Q: What surface does this antibody Fv cover on its target, a helix-turn-helix motif protein from Cupriavidus?

The target is: MVKWTNHLIKKRMVALAGVRRDMKLETAFGEAVKIKRRAAGMTQEEFAEVLEMNQQAISRLERGVVSPSLTMVARVAVALRTRPSTLLRLAERIQVYAGGAGPSSAPVSTGNP

The starting antibody is: VH: EVQLQQSGAELVKAGASVKLSCPASGLTFADRYMHWVKQRPEQGLEWIGRILPKSGDTKFDPKFQGKATITADTSSNTAYLQLSSLTSEDTAVYYCARRGFLGFAYWGQGTTLTVSS VL: DIQMTQSSSSFSVSLGDRVTITCKATEDILVHLAWYQQKPGSAPRLLISGASSLQTGVPSRFSGSGSGKDYTLSITSLQTEDVATYYCQQLFKNPYTFGGGTKLEIK

Predicted complex (target, then binder):
Amino acid sequence: MVKWTNHLIKKRMVALAGVRRDMKLETAFGEAVKIKRRAAGMTQEEFAEVLEMNQQAISRLERGVVSPSLTMVARVAVALRTRPSTLLRLAERIQVYAGGAGPSSAPVSTGNP
Amino acid sequence: EVQLQQSGAELVKAGASVKLSCPASGLTFADRYMHWVKQRPEQGLEWIGRILPKSGDTKFDPKFQGKATITADTSSNTAYLQLSSLTSEDTAVYYCARRGFLGFAYWGQGTTLTVSS
Amino acid sequence: DIQMTQSSSSFSVSLGDRVTITCKATEDILVHLAWYQQKPGSAPRLLISGASSLQTGVPSRFSGSGSGKDYTLSITSLQTEDVATYYCQQLFKNPYTFGGGTKLEIK
Repeated sequence: MVKWTNHLIKKRMVALAGVRRDMKLETAFGEAVKIKRRAAGMTQEEFAEVLEMNQQAISRLERGVVSPSLTMVARVAVALRTRPSTLLRLAERIQVYAGGAGPSSAPVSTGNP
Repeated sequence: EVQLQQSGAELVKAGASVKLSCPASGLTFADRYMHWVKQRPEQGLEWIGRILPKSGDTKFDPKFQGKATITADTSSNTAYLQLSSLTSEDTAVYYCARRGFLGFAYWGQGTTLTVSS
Repeated sequence: DIQMTQSSSSFSVSLGDRVTITCKATEDILVHLAWYQQKPGSAPRLLISGASSLQTGVPSRFSGSGSGKDYTLSITSLQTEDVATYYCQQLFKNPYTFGGGTKLEIK
């Protein structure tokens, strides 16, 4: 479980390296949610059904085109068996890495899209 | 107040088909999934499938593929379960249910189906 | 598909007992689990959602816990009205399968 999550994080962070120098928190949060959902083995459709949302709403959330309420952040965290703080911490890590803060100091595995 | 008022008991001959109804009130019908659950006498609960009424999109437990058809009518806020080629194994109580967050919060009273020879 | 197994089909219990009912999934369901109470002639009643969230109107002697594949429902100080059959259900992925049920019987 933990190994799978860490592997997916590393692969996604490599794909994001230097792509978005000024990534907004909403975009980084959406990426964090996407990583955790995929690690849990859920499709967007399955995740939408759990949250009683439509799939397009999940897609918009994951792309960062909406700013979720605190209530939505909490429900997403429960559905992913994690804490809101954990999701936000991952989002902040994604923002730092996407800004290119340390390309050679990022000991992440080679990843794919 | 959410209410799921299922149709009354049915007695049907083996080999026939039956269509059970679940009129719903007090809820947003078209945009929320409706689920069907089977319970044979002195047996456990079995999830059959569910429908999104707005689109007609359905999913089923593989055990009910070809046996069950789920439909909905948004003009009457009613979901339906049709069972074909009835056998004694289909004798059961059938529930419709509505999901809340991580649990089925609302249940119909159940419809008893008896399949006779 | 995810299968749900409840360890016992029945328990003989006495009033005031602490009762623990277990439910095991064939794969991690990430606390996407519900517990239901069912009395003869009635529809199931949702007791606990998300493995541990007690529903409004359910007595505080009921509690749920667990994670991963393993979940429990506990009843402290069993009352007469708690005599029923209890089911778990996973709500993680279709098909949303139920456990086989555990019936409580007064000895």

A: It covers helices and loops where acidic E45, E46, E49 and E52 accompany nonpolar A40, M42, V50, V78 and A79, along with R75 and R81. Structures and outcomes alike are computed rather than measured, with each effect drawn from a comparison of predicted interfaces. Antibody residues are marked heavy or light and numbered sequentially along each chain, while unmarked residues are the target's. Each design is built on the reference, the best design so far.

Q: What happens with R to L at heavy position 50, R to A at heavy 99 and F to S at light 92?

A: Predicted affinity is far lower, and no reliable pose emerges. The mutations remove heavy R50's salt bridge with E49, light F92's ring against M42 and heavy R99's marginal contacts. Their effects cannot be separated.

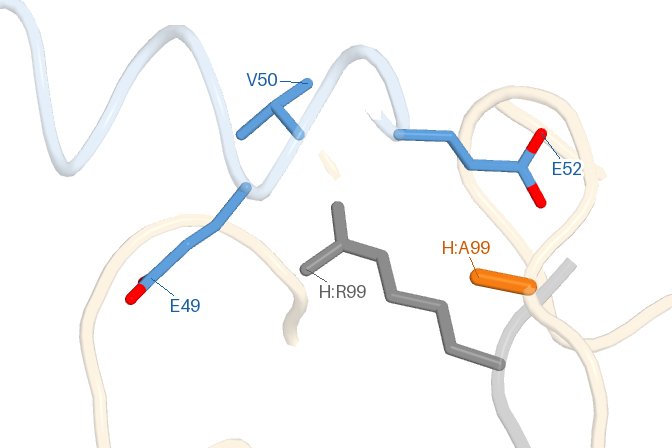
R to A at heavy 99 near E49, V50 and E52, with the old side chain gray, the new orange and the target blue. Throughout, dashed lines are the polar contacts of just the one model drawn; some don't hold up in repeat predictions, and the text doesn't count them.

Q: And A to S at heavy 30 with H to F at light 32, both in CDR1 loops?

A: The modelled interface deteriorates sharply, leaving the pose uncertain. Heavy A30 has no lasting contact, whereas light H32 lies against V50 and A79 and hydrogen-bonds to the A79 backbone. Phenylalanine cannot form that bond, which may explain the loss.

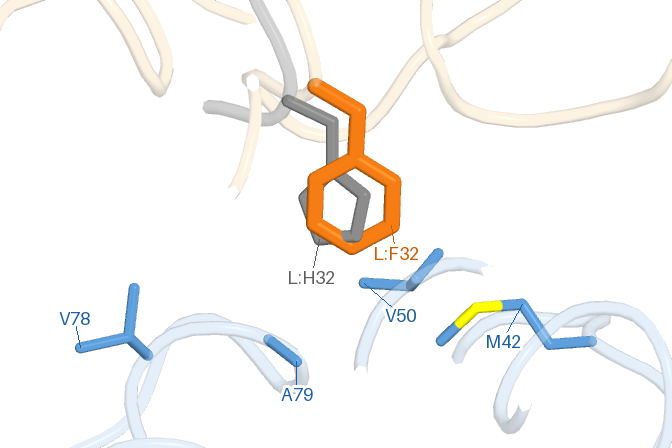
H to F at light 32, beside V50, V78 and A79.

Q: What about L to Y at heavy 52, in CDR-H2, with V to A at light 31?

A: The modelled interface improves, making this the reference. Heavy L52 has no steady partner, but tyrosine reaches N54, touching it and forming a hydrogen bond. Light 31 meets R81 before and after, and heavy R32 loses its salt bridge with E52. Either mutation could contribute.

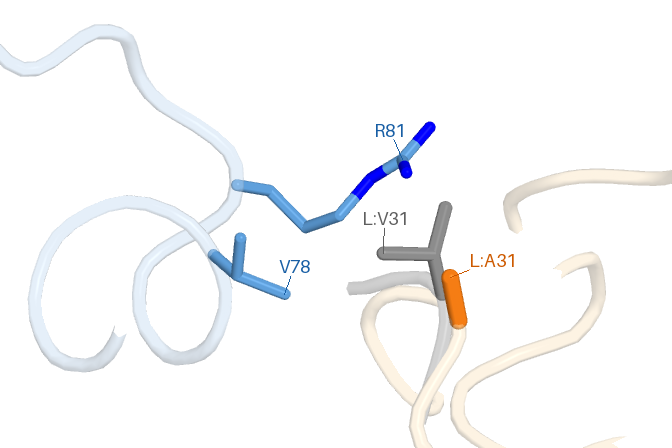
V to A at light 31, near V78 and R81.

Q: How do F to W at heavy 101 and Y to A at light 96, in the CDR3 loops, fare?

A: Predicted affinity is about the same, so the reference stays. Tryptophan keeps phenylalanine's contacts with R75 and V78 and adds A74, while alanine gives up a hydrogen bond to E49. Gain and loss may cancel.

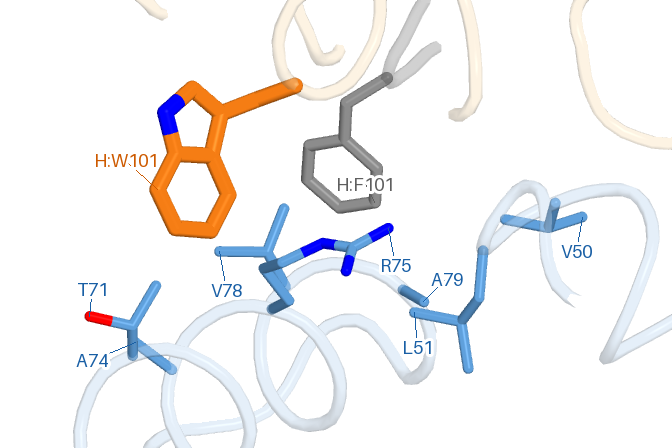
F to W at heavy 101, among A74, R75 and V78.

Q: What follows from Y to R at heavy 33, in CDR-H1, and R to E at heavy 99?

A: Predicted affinity is lower. Where tyrosine rests on E49, heavy R33 adds a salt bridge. However, heavy E99 puts a negative charge beside E52, where arginine sits in the reference, and that repulsion may outweigh the gain.

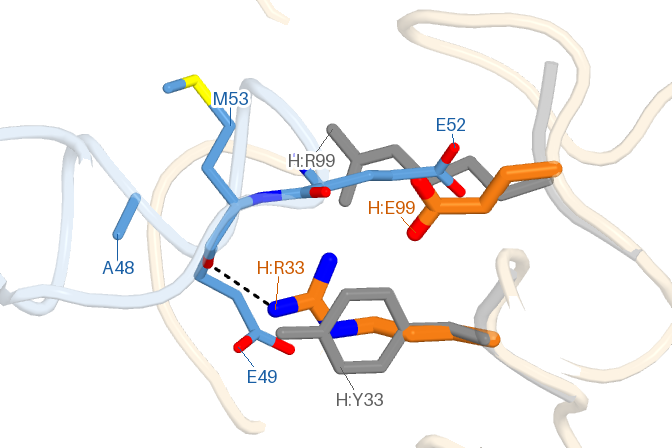
Y to R at heavy 33 and R to E at heavy 99 near E49 and E52, with the old binder overlaid on the new pose.

Q: And R to G at heavy 99 with F to M at heavy 101, both in CDR-H3?

A: Predicted affinity is higher, and this becomes the reference. Flexible methionine retains R75 and V78 and also reaches nonpolar L51 and A79. Glycine largely vacates arginine's place against E52, while the heavy Y33 backbone gains a hydrogen bond to that glutamate. Less bulk plausibly allows a closer fit.

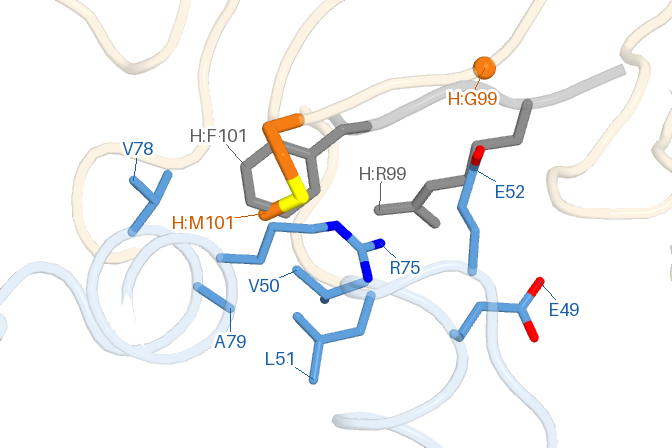
F to M at heavy 101 and R to G at heavy 99, with L51, E52, R75, V78 and A79.

Q: What about Y to D at heavy 52, G to I at heavy 99 and N to Y at light 94?

A: The modelled interface deteriorates, and the pose shifts. Aspartate loses the ring's contacts with M53 and N54. Heavy I99 presses on E49, and heavy Y33 loses its hold on E52. Light Y94 keeps asparagine's hydrogen bond to E49 and adds contact with E46, apparently without compensating.

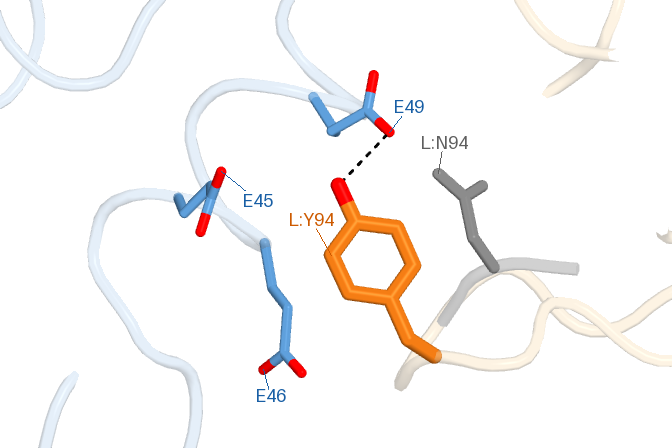
N to Y at light 94, beside E45, E46 and E49.

Q: Suppose the mutations are Y to F at heavy 52, M to L at heavy 101 and N to G at light 94?

A: The modelled interface holds roughly level, and the reference stands. Phenylalanine keeps M53 but loses N54, leucine trades L51 and A79 for V50, and glycine lets go of E49. Light N94's hydrogen bond therefore seems dispensable in this combination.

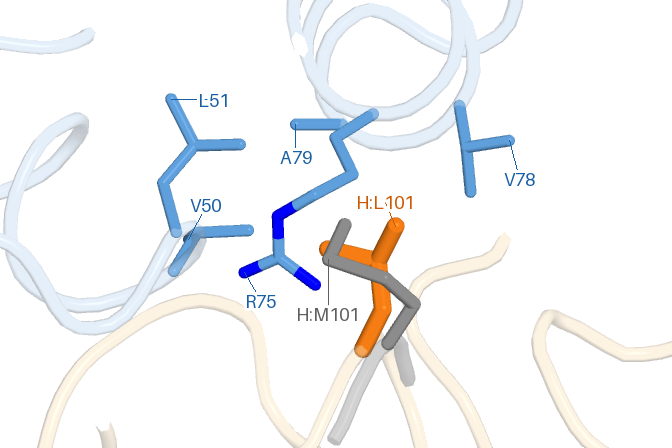
M to L at heavy 101, among V50, L51, R75, V78 and A79.

Q: Within the light chain, what do L to W at position 30, F to Y at 92 and Y to H at 96 do?

A: The modelled interface improves, and all three enter the reference. Light W30 keeps leucine's contact with A40 and extends its broad ring to M1. Light Y92 stays against M42 while its added hydroxyl allows a hydrogen bond to the A40 backbone. These gains seem to outweigh light 96 losing its bond to the E49 backbone.

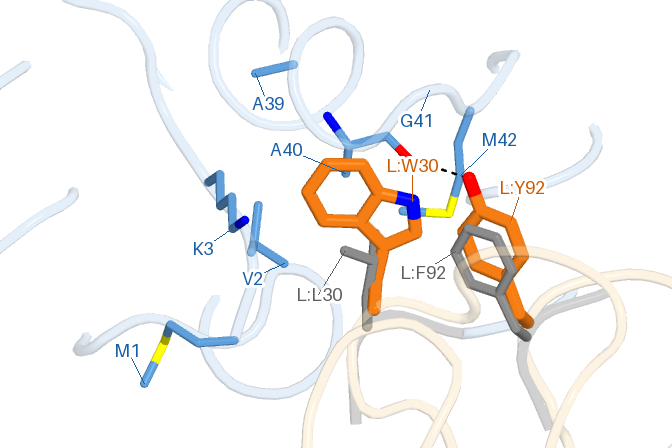
L to W at light 30 and F to Y at light 92, near M1, A40 and M42.

Q: And D to R at heavy 31 with W to I at light 30?

A: Predicted affinity is much lower, with no dependable pose. In the reference, heavy D31 only grazes E52, while light W30 covers M1 and A40. Losing the large ring is a plausible cause, though the new arginine may also matter.

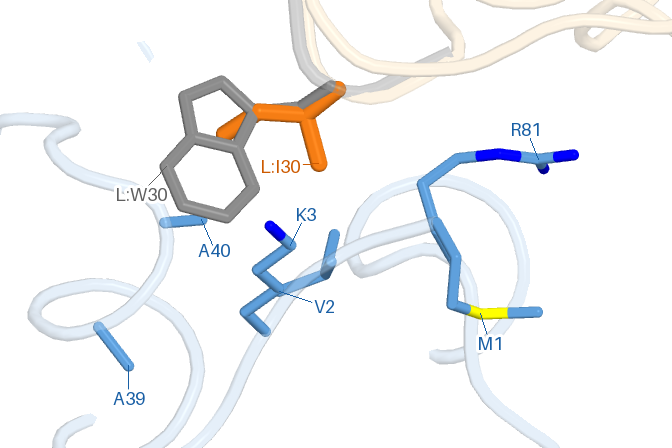
W to I at light 30 near M1 and A40, overlaid on the reference pose.

Q: What comes of G to D at light 50, in CDR-L2, and L to I at light 91?

A: The modelled interface deteriorates greatly. Aspartate replaces glycine's backbone hydrogen bond to R81 with a salt bridge, and light 91 merely brushes V50 either way. Heavy L102 loses R81 and heavy M101 loses A79, so the new pairing may disturb nearby packing. The contacts do not fully explain so large a drop.

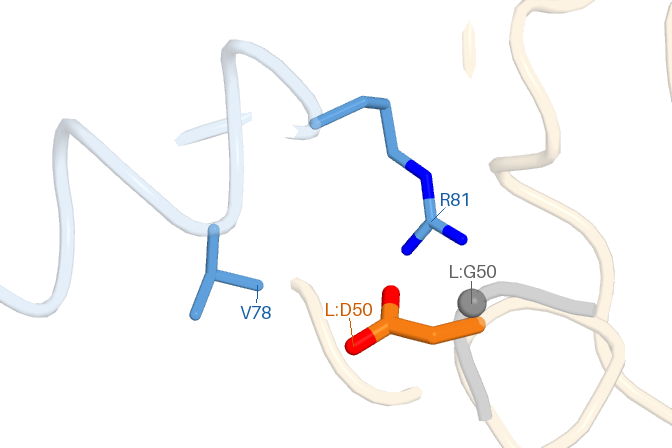
G to D at light 50, beside V78 and R81.

Q: What if W to L at light 30 and A to V at light 31 restore the starting residues?

A: Predicted affinity is far lower. Leucine loses M1 and scarcely reaches A40, while valine sits more firmly against R81. Heavy M101 also loses L51 and A79. This again suggests that the tryptophan matters, although it never changes alone.

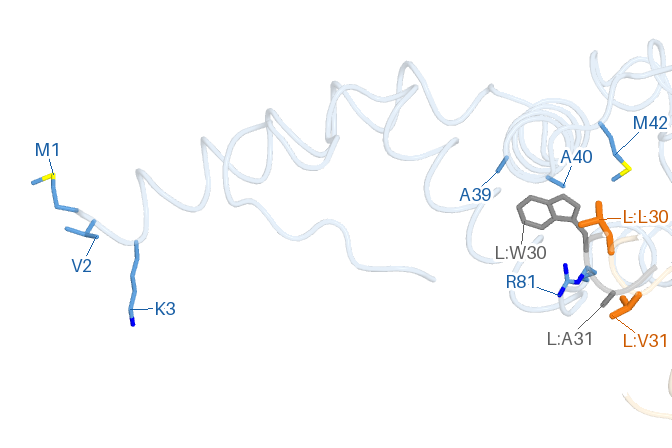
W to L at light 30 and A to V at light 31, with M1, A40 and R81.

Q: How about Y to N at heavy 33 and N to R at light 94?

A: Predicted affinity hardly moves, so neither is kept. Heavy N33 hydrogen-bonds to E52 but lacks tyrosine's bonds to E49 and the M53 backbone, and heavy Y52 leaves M53 and N54. Light R94 swaps a hydrogen bond to E49 for salt bridges with E45 and E49, perhaps compensating.

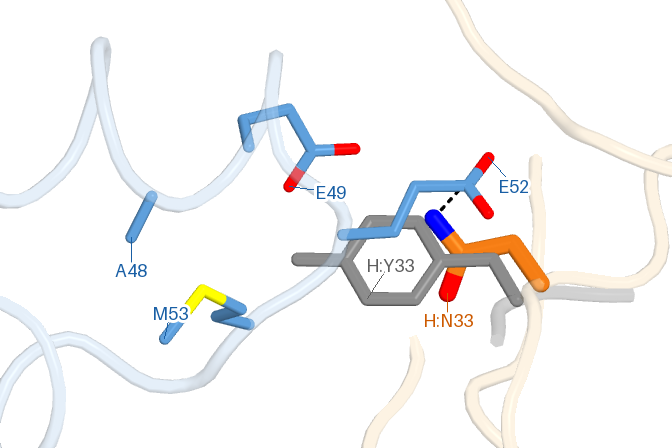
Y to N at heavy 33, near E49, E52 and M53.

Q: And Y to F at heavy 33 with G to A at light 50?

A: The modelled interface is about as good, leaving the reference in place. Phenylalanine loses the hydrogen bonds to E49 and M53 but still lies against E49 and E52, so the hydroxyl appears optional. Alanine preserves the backbone bond to R81, although heavy L102 loses contact there.

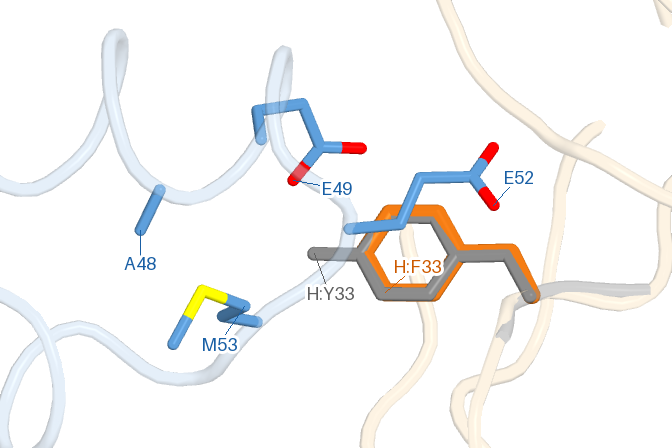
Y to F at heavy 33, beside E49, E52 and M53.

Q: What do D to G at heavy 31 and Y to D at heavy 33 give?

A: Much lower predicted affinity, and no trustworthy pose. Heavy D31 has little contact to lose. Aspartate at heavy 33 removes a well-connected ring and would bring negative charge near E49 and E52, making it the likelier cause.

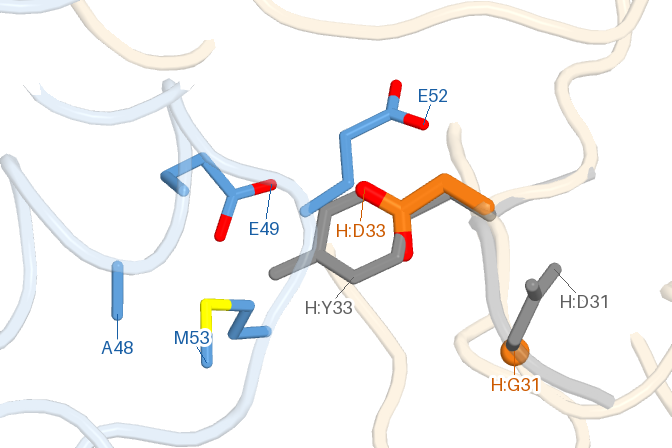
Y to D at heavy 33 and D to G at heavy 31 near E49 and E52, overlaid on the reference pose.

Q: Which design is best overall?

A: It is the current reference: VH: EVQLQQSGAELVKAGASVKLSCPASGLTFADRYMHWVKQRPEQGLEWIGRIYPKSGDTKFDPKFQGKATITADTSSNTAYLQLSSLTSEDTAVYYCARGGMLGFAYWGQGTTLTVSS VL: DIQMTQSSSSFSVSLGDRVTITCKATEDIWAHLAWYQQKPGSAPRLLISGASSLQTGVPSRFSGSGSGKDYTLSITSLQTEDVATYYCQQLYKNPHTFGGGTKLEIK

It carries heavy Y52, G99 and M101 with light W30, A31, Y92 and H96. Its interface is confidently modelled, and its predicted affinity is far higher than at the start.

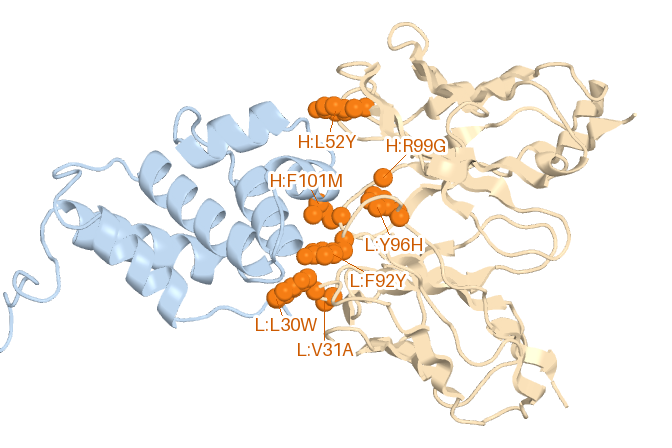
The final complex, with the target pale blue, the antibody pale orange and side chains that differ from the start as orange spheres.

Q: What does this target want from a binder?

A: Because mutations come in groups, individual roles are inferred. The predictions favor a large aromatic at light 30 over M1 and A40, tyrosine at light 92 against M42, and an aromatic at heavy 52 by M53 and N54. They also favor a flexible hydrophobic side chain at heavy 101, near L51 and V78, paired with a small heavy 99.

The best model retains heavy R50, heavy K59 and light K93 opposite E49, E45 and E46, a ring at heavy 33, and light H32 bonded to the A79 backbone. The predictions disfavor designs with acidic residues at heavy 33, 52 or 99, a smaller light 30, or aspartate at light 50, even though it forms a salt bridge.